The target was the transcriptional regulator of the GlxA family with amidase domain, from Burkholderiaceae.

Target sequence, possibly a single domain: MIAIQQYMLDNLAVEHTLASLAERAHMSARNMTRLFSKECGIRPTLFLNNARIDAARRYLESTDLPLRDIARWCGFDGTDGLRRTFQRRLQINPADYRSRFRSADSPDRRQDVVAHAR

Starting nanobody, numbered sequentially along the chain: QVQLVETGGGLVQAGGSLRLSCAASGRTSSDDPMAWFRQAPGTEREFVALIFSSGSALYADSVKGRFVISRDNDKNMAYLQMNSLKSEDTAIYYCGAGVRGGPGVRPPSGGVDYWGQGTQVTVSS

Structure prediction before any mutation:
């Protein structure tokens, strides 16, 4: 199951289904889900959602990328999907999250474009 | 289905500048990010810079402030302006397309669908 975890982490924006992940693991969806949950402690879909949220948080903290680019890059359903997930899981919208947790060491130097695109 | 050709590499003295170009041909999406990676002898290919179609960019810490990535969406071109070059910048520079994000702020080399053939940059002391 480590290979399936790494595959999802390296392909956050790809649509993953239990069927497609099971095919990659060369087993049934039922067996793959059971083994994944046993080894990782959570279902594959929740693992993916957590990974997407964690990646988006890092981009909000460390870059000036506009929300649309972060959403696409991390596999959310547009900026609305990103906003809904942040509100549901973290109880804060992404713009406010960025305002509170922005890293001083941001590697992105295109601030004028990012700031106006929001 | 995407072909990438890098140009602009060469030999330059430390402190000098070079500008790399990457021409993409075949079916490309103007919405897809383009990136530069580099590989020095005996090392793994490492991220240098990435540019989104919006013009927003990400940089490796080692090049931030010295390199500027840009793109011309109409010509399917990406450019890397490299200033204040150091001997540590010596590498083969690769253009990448179909670049996907990973768990960190830097895209992994395994997250690139299409690579160019690379162009050598050599910085002499």

All structures and binding effects here came from model predictions, so experiments might show something different.

The first variant, p.Gly101Pro in the binder's CDR3, came out far ahead in the prediction. The starting nanobody could not be placed reliably on the target, whereas Pro101 now rested against target Tyr59 and Trp73. Proline stiffens a loop and offers a nonpolar ring that suits aromatic surfaces, and both properties probably helped. This variant became the parent, the design on which further edits were made.

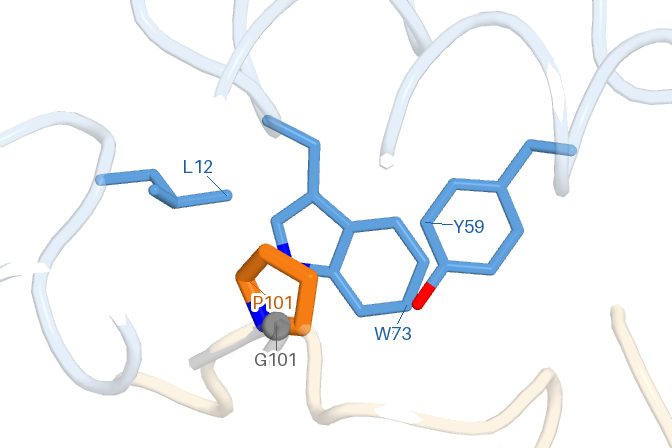
The p.Gly101Pro site, with the old residue in gray, the new side chain in orange, and target Leu12, Tyr59 and Trp73 in blue. Throughout, dashed lines are the polar contacts of just the one model drawn; a bond that most other predictions lack is treated as absent in the text.

The combination p.Ser29Arg + p.Leu58Ile + p.Gly111Gln was predicted to bind better than the parent. In CDR3, Gln111 lay against target Asp10 and hydrogen-bonded to its backbone, where glycine had made no lasting contact. In CDR2, Ile58 kept target Thr63 and Leu65 but lost Trp73, while in CDR1, Arg29 gave up serine's faint contact with target Arg72. Binder Arg100 also stopped packing against target Asn11. The glutamine's new bond was a plausible benefit, but its effect was not isolated. All three edits were carried forward.

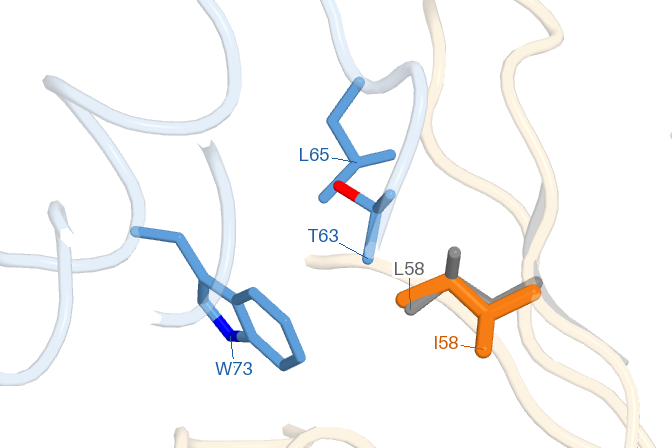
The p.Leu58Ile edit beside target Thr63, Leu65 and Trp73.

With p.Ser54Asp + p.Ser56His + p.Pro101Leu, the design fell far behind in the prediction and was dropped. No reliable binding arrangement remained. In the parent, CDR2 Ser54 had hydrogen-bonded to target Asp69, neighboring Ser56 had grazed the same patch, and binder Pro101 had met target Leu12, Tyr59 and Trp73. Charge repulsion between the aspartates or loss of the proline ring could have contributed, but the edits could not be judged separately.

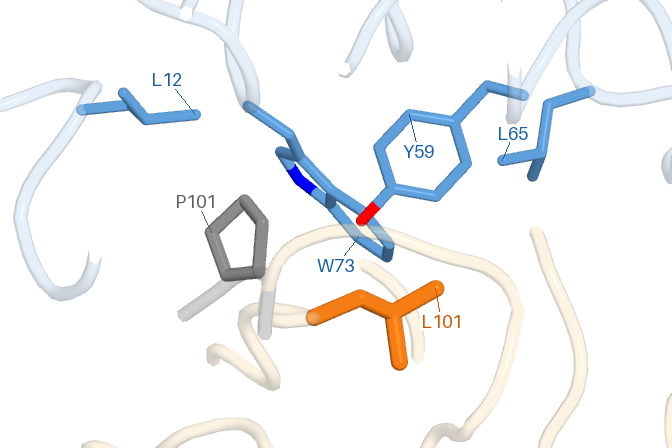
The p.Pro101Leu edit with target Leu12, Tyr59, Leu65 and Trp73.

In CDR1, p.Pro33Thr was predicted to weaken binding, so proline stayed. Threonine still lay against target Trp73, as proline had, but nearby binder Asp31 lost its salt bridge to target Arg72. Proline may therefore have shaped the loop for its neighbor as well as making a contact of its own.

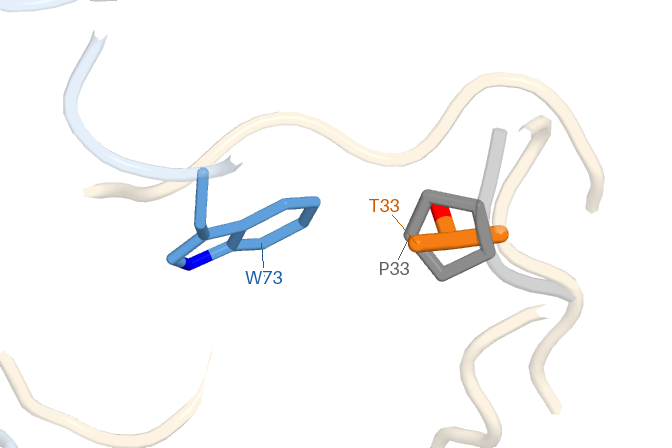
The p.Pro33Thr edit near target Trp73, with the parent laid onto the variant's pose.

The CDR3 variant p.Gly104Leu came out behind the parent in the prediction. The backbone of Gly104 had hydrogen-bonded to target Tyr59, which leucine only brushed. Binder Pro101 traded target Tyr59 for Ala13, and binder Gly102 lost its backbone bond to target Arg58. Glycine allows backbone shapes that other residues resist, and this turn may have needed one. The edit was not kept.

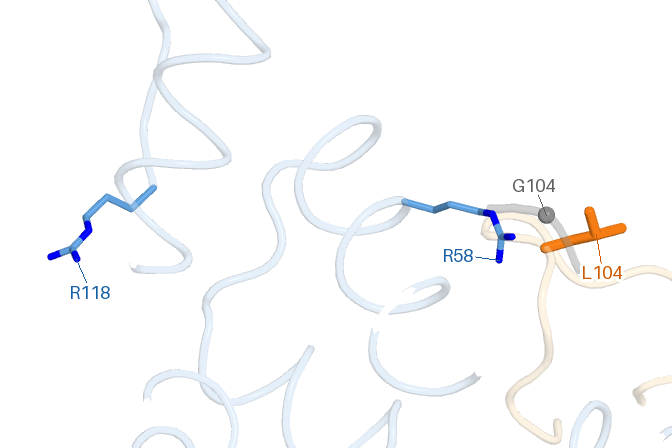
The p.Gly104Leu edit with target Arg58 and Arg118.

Adding a hydroxyl in CDR2 through p.Phe52Tyr was predicted to weaken binding greatly. Phe52 had nestled against target Leu65, Asp69 and Trp73, but the tyrosine variant had no dependable placement. This largely nonpolar niche may have lacked the room or a hydrogen-bond partner for the hydroxyl. Phenylalanine was retained.

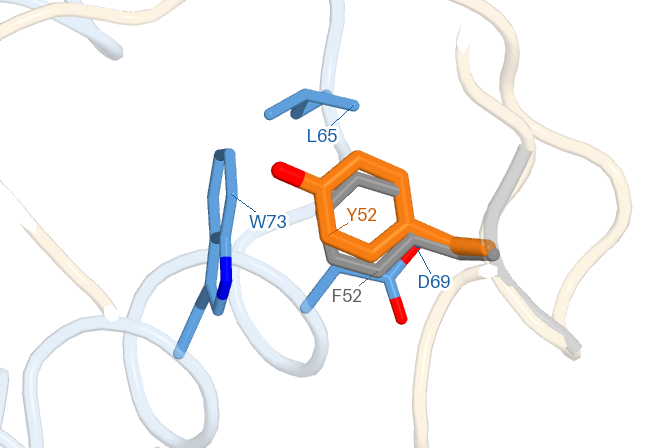
The p.Phe52Tyr variant laid onto the parent's pose, with target Leu65, Asp69 and Trp73.

Also in CDR2, p.Ala57Tyr was predicted to strengthen binding. Alanine had made no stable contact, and tyrosine only grazed target Leu65, but adjacent binder Ser56 now packed against target Pro66. With so little direct contact, the larger side chain may have acted by settling the loop. This variant became the parent.

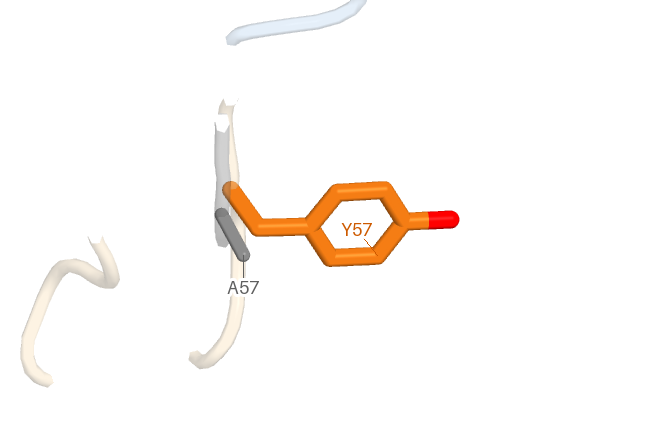
The p.Ala57Tyr edit, with no target residue close enough to be drawn.

The variant p.Pro33Gly was predicted to bind far worse than this new parent. Without the ring, binder position 33 lost target Trp73, and the nanobody shifted. Binder Phe52 left target Asp69, binder Ser56 left target Pro66, and binder Val99 exchanged its backbone bond to target Trp73 for packing. Together with the threonine result, this suggested that the proline, which was retained, supplied both contact surface and rigidity.

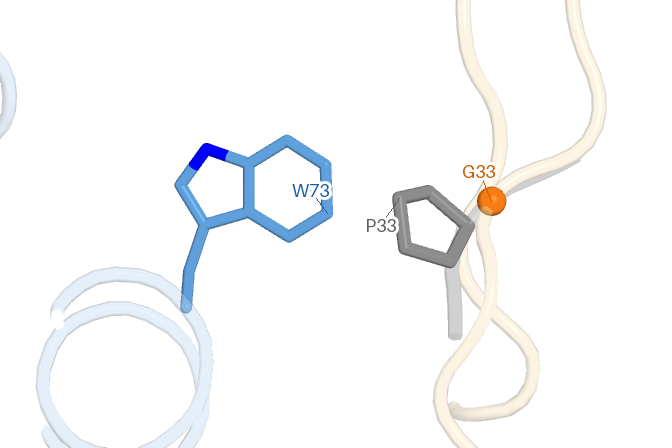
The p.Pro33Gly edit beside target Trp73.

Trimming a CDR3 side chain with p.Val99Ala put the design far behind in the prediction. The backbone hydrogen bond to target Trp73 survived, and binder Val105 even gained contact with target Tyr59, so the contacts did not explain the loss. The branched valine may have supported the loop internally, and it stayed.

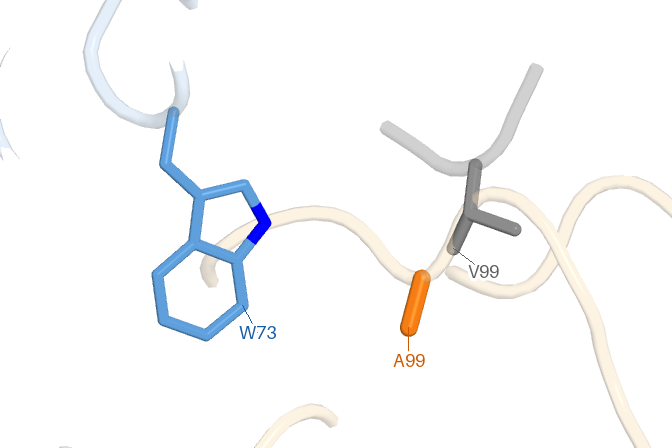
The p.Val99Ala edit next to target Trp73.

Three CDR3 edits together, p.Gly102Ser + p.Pro108Leu + p.Gln111Thr, were predicted to weaken binding sharply. Ser102 lacked glycine's backbone bond to target Arg58 and merely skimmed target Tyr59. The shorter Thr111 lost glutamine's hold on target Asp10, while binder position 108 had no steady contact before or after. Either lost hydrogen bond could have mattered, as could an altered loop shape. None of the edits was kept.

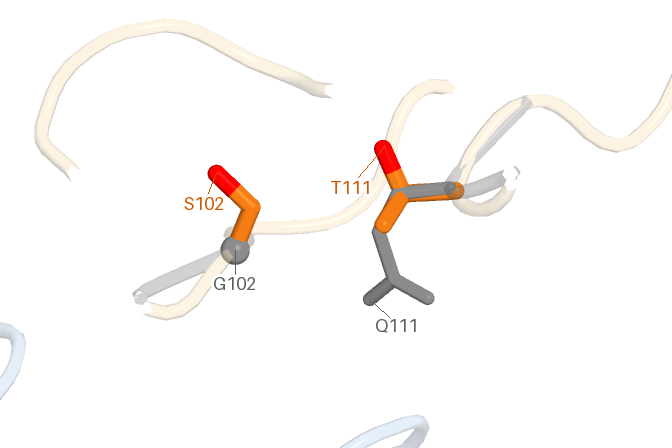
The p.Gly102Ser + p.Gln111Thr edits, with the parent laid onto the variant's pose and no target residue near enough to be drawn.

For p.Pro107Arg in CDR3, predicted binding was far worse. Pro107 had leaned on target Trp73, whereas arginine made only a glancing contact with target Asp10. The binder moved, and its Arg100 and Gln111 both lost their hydrogen bonds to the backbone of target Asp10. A flexible, charged chain seemed a poor substitute for a compact ring, even with an acidic residue nearby. The parent stood.

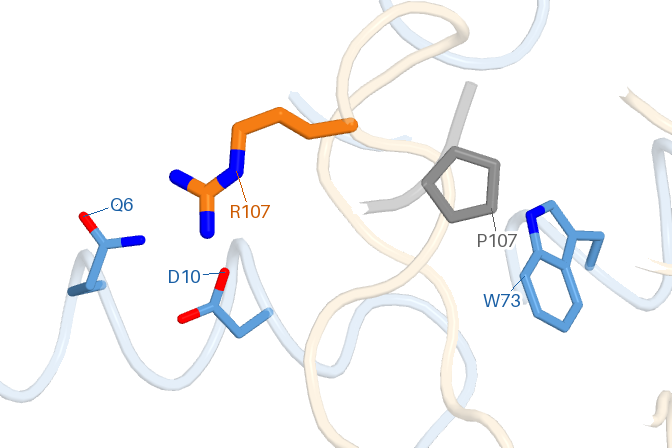
The p.Pro107Arg edit with target Gln6, Asp10 and Trp73.

The variant p.Gly104Ala came out far behind in the prediction and was set aside. The backbone bond to target Tyr59 disappeared and the nanobody shifted, parting binder Leu50, Phe52 and Ser56 from target Trp73, Asp69 and Pro66, respectively. Since even a methyl group was costly, backbone geometry seemed a likelier cause than bulk alone.

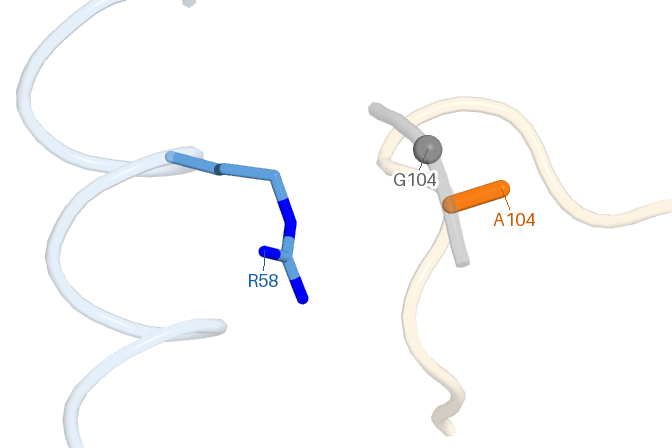
The p.Gly104Ala edit near target Arg58.

In the same turn, p.Gly102Thr was predicted to bind much worse than the parent. Gly102 had hydrogen-bonded through its backbone to target Arg58, and with threonine no convincing complex emerged. A side chain that branches close to the backbone may have prevented the turn from forming. Glycine remained.

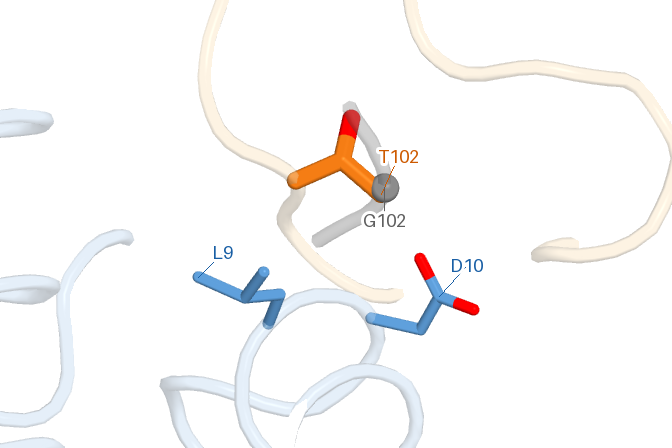
The p.Gly102Thr edit with target Leu9 and Asp10.

The CDR2 edit p.Ser54Lys was predicted to weaken binding severely and was discarded. Serine's hydrogen bond to target Asp69 gave way to a positive charge close to target Arg68. The binder shifted, losing contacts that included its Arg100 bond to target Asn11. Lysine can pair with aspartate, but here its length probably brought it into conflict with the neighboring arginine.

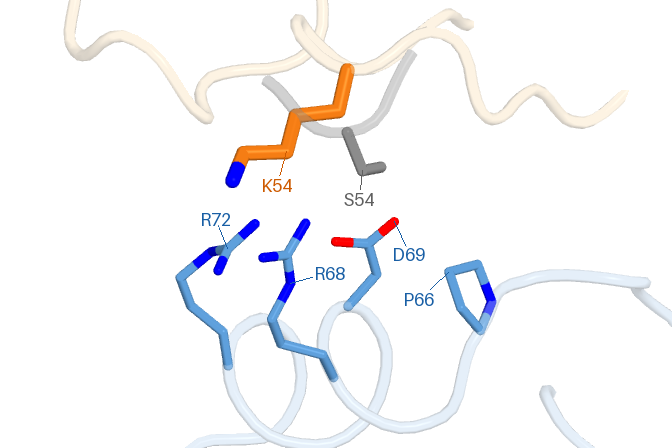
The p.Ser54Lys edit among target Pro66, Arg68, Asp69 and Arg72.

The reversion p.Ile58Leu came out about level with the parent in the prediction. In this background, both side chains lay against target Thr63, Leu65 and Trp73. Binder Val105 gained target Tyr59 while binder Pro107 lost target Trp73. Either aliphatic residue appeared adequate, which hinted that the earlier three-edit gain owed more to its other edits. The parent kept Ile58.

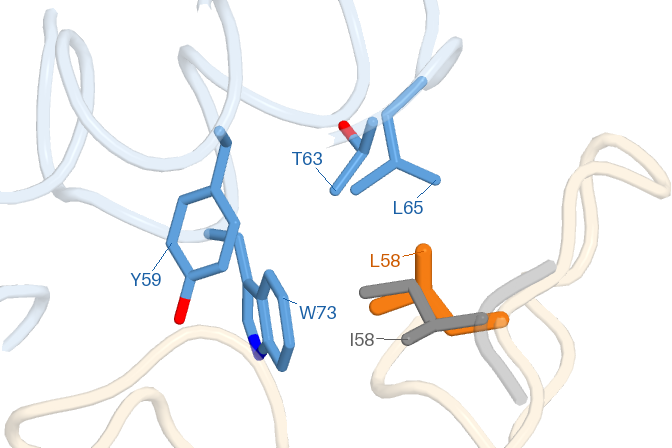
The p.Ile58Leu edit with target Tyr59, Thr63, Leu65 and Trp73.

Combining p.Leu50Glu + p.Ser56Arg + p.Gly104Ser left the design far behind in the prediction, with no trustworthy placement. Binder Leu50 had packed against target Trp73, binder Ser56 had touched target Pro66 and hydrogen-bonded to target Asp69, and binder Gly104 had bonded to target Tyr59. A charge in the nonpolar patch, crowding at the serine site or a strained turn could each have been responsible. The parent was unchanged.

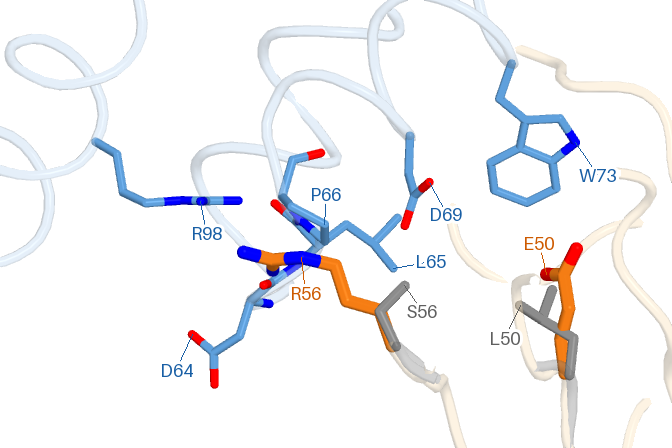
The p.Ser56Arg + p.Leu50Glu edits laid onto the parent's pose, with target Asp64, Leu65, Pro66, Asp69, Trp73 and Arg98.

The variant p.Phe52Leu + p.Arg100Tyr + p.Pro101Gln was predicted to bind far worse and was not adopted. It could not be positioned with confidence. The edits replaced two binder rings that had met target Trp73, along with the arginine that had hydrogen-bonded to target Asn11 and the backbone of target Asp10. Both packing and polar recognition probably suffered, though no single edit could be blamed.

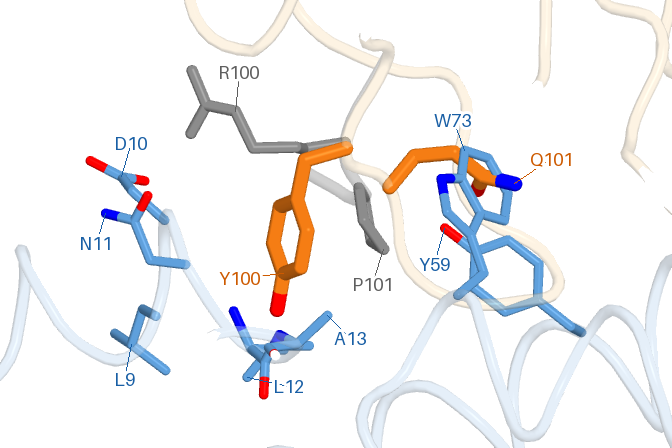
The p.Arg100Tyr + p.Pro101Gln edits laid onto the parent's pose, with target residues including Asp10, Asn11, Tyr59 and Trp73.

With p.Gly104Lys, predicted binding weakened greatly. Lysine only brushed target Arg58 and Tyr59, and new packing of binder Val105 against target Tyr59 did not make up for the change. As with leucine and alanine, the backbone hydrogen bond to that tyrosine was lost, again suggesting a turn that depended on glycine.

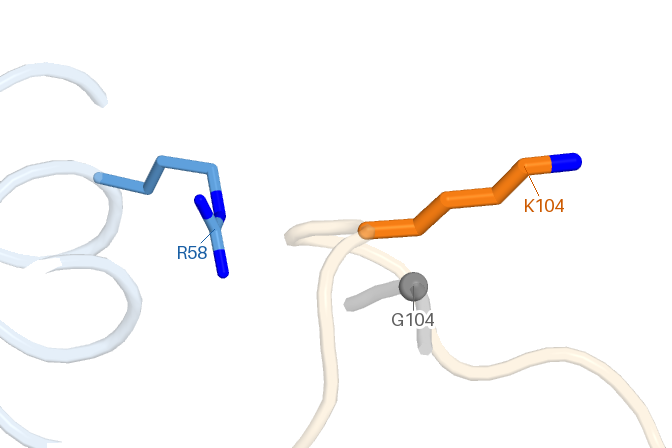
The p.Gly104Lys edit beside target Arg58.

The best design overall carried p.Ser29Arg + p.Ala57Tyr + p.Leu58Ile + p.Gly101Pro + p.Gly111Gln. It was predicted to bind far better than the starting nanobody, with a confidently modelled interface.

Final sequence: QVQLVETGGGLVQAGGSLRLSCAASGRTRSDDPMAWFRQAPGTEREFVALIFSSGSYIYADSVKGRFVISRDNDKNMAYLQMNSLKSEDTAIYYCGAGVRPGPGVRPPSGQVDYWGQGTQVTVSS

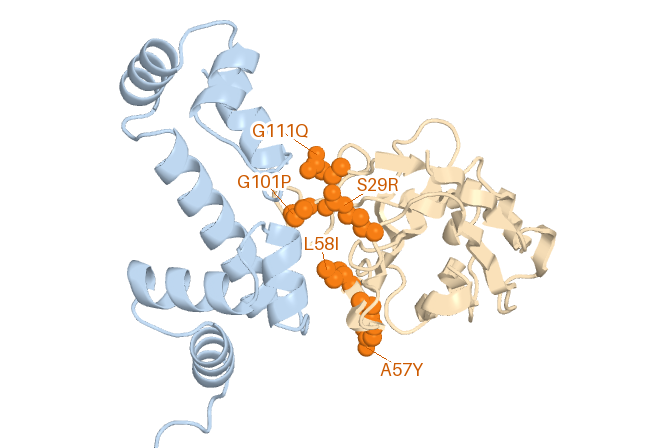
The whole final complex, with the target in pale blue, the binder in pale orange, and side chains that differ from the start as orange spheres.

The predictions favored a binder that surrounded target Trp73 and nearby Tyr59 and Leu65 with nonpolar side chains. On the binder, that meant prolines at 33, 101 and 107, phenylalanine at 52, leucine at 50, and isoleucine or leucine at 58. Valine at 99 and tyrosine at 57 were each preferred to alanine, perhaps as loop supports.

Around that core, the favored design used small polar Ser54 and Ser56 against target Asp69, acidic Asp31 against target Arg72, and long polar Arg100 and Gln111 at the target's Asp10 and Asn11 patch, although of these only position 54 was edited alone. The backbone of binder Gly102, Pro103 and Gly104 engaged target Arg58 and Tyr59. The predictions argued against adding side chains to those glycines, replacing the three packing prolines, putting a hydroxyl on binder Phe52, or bringing a positive charge close to target Arg68.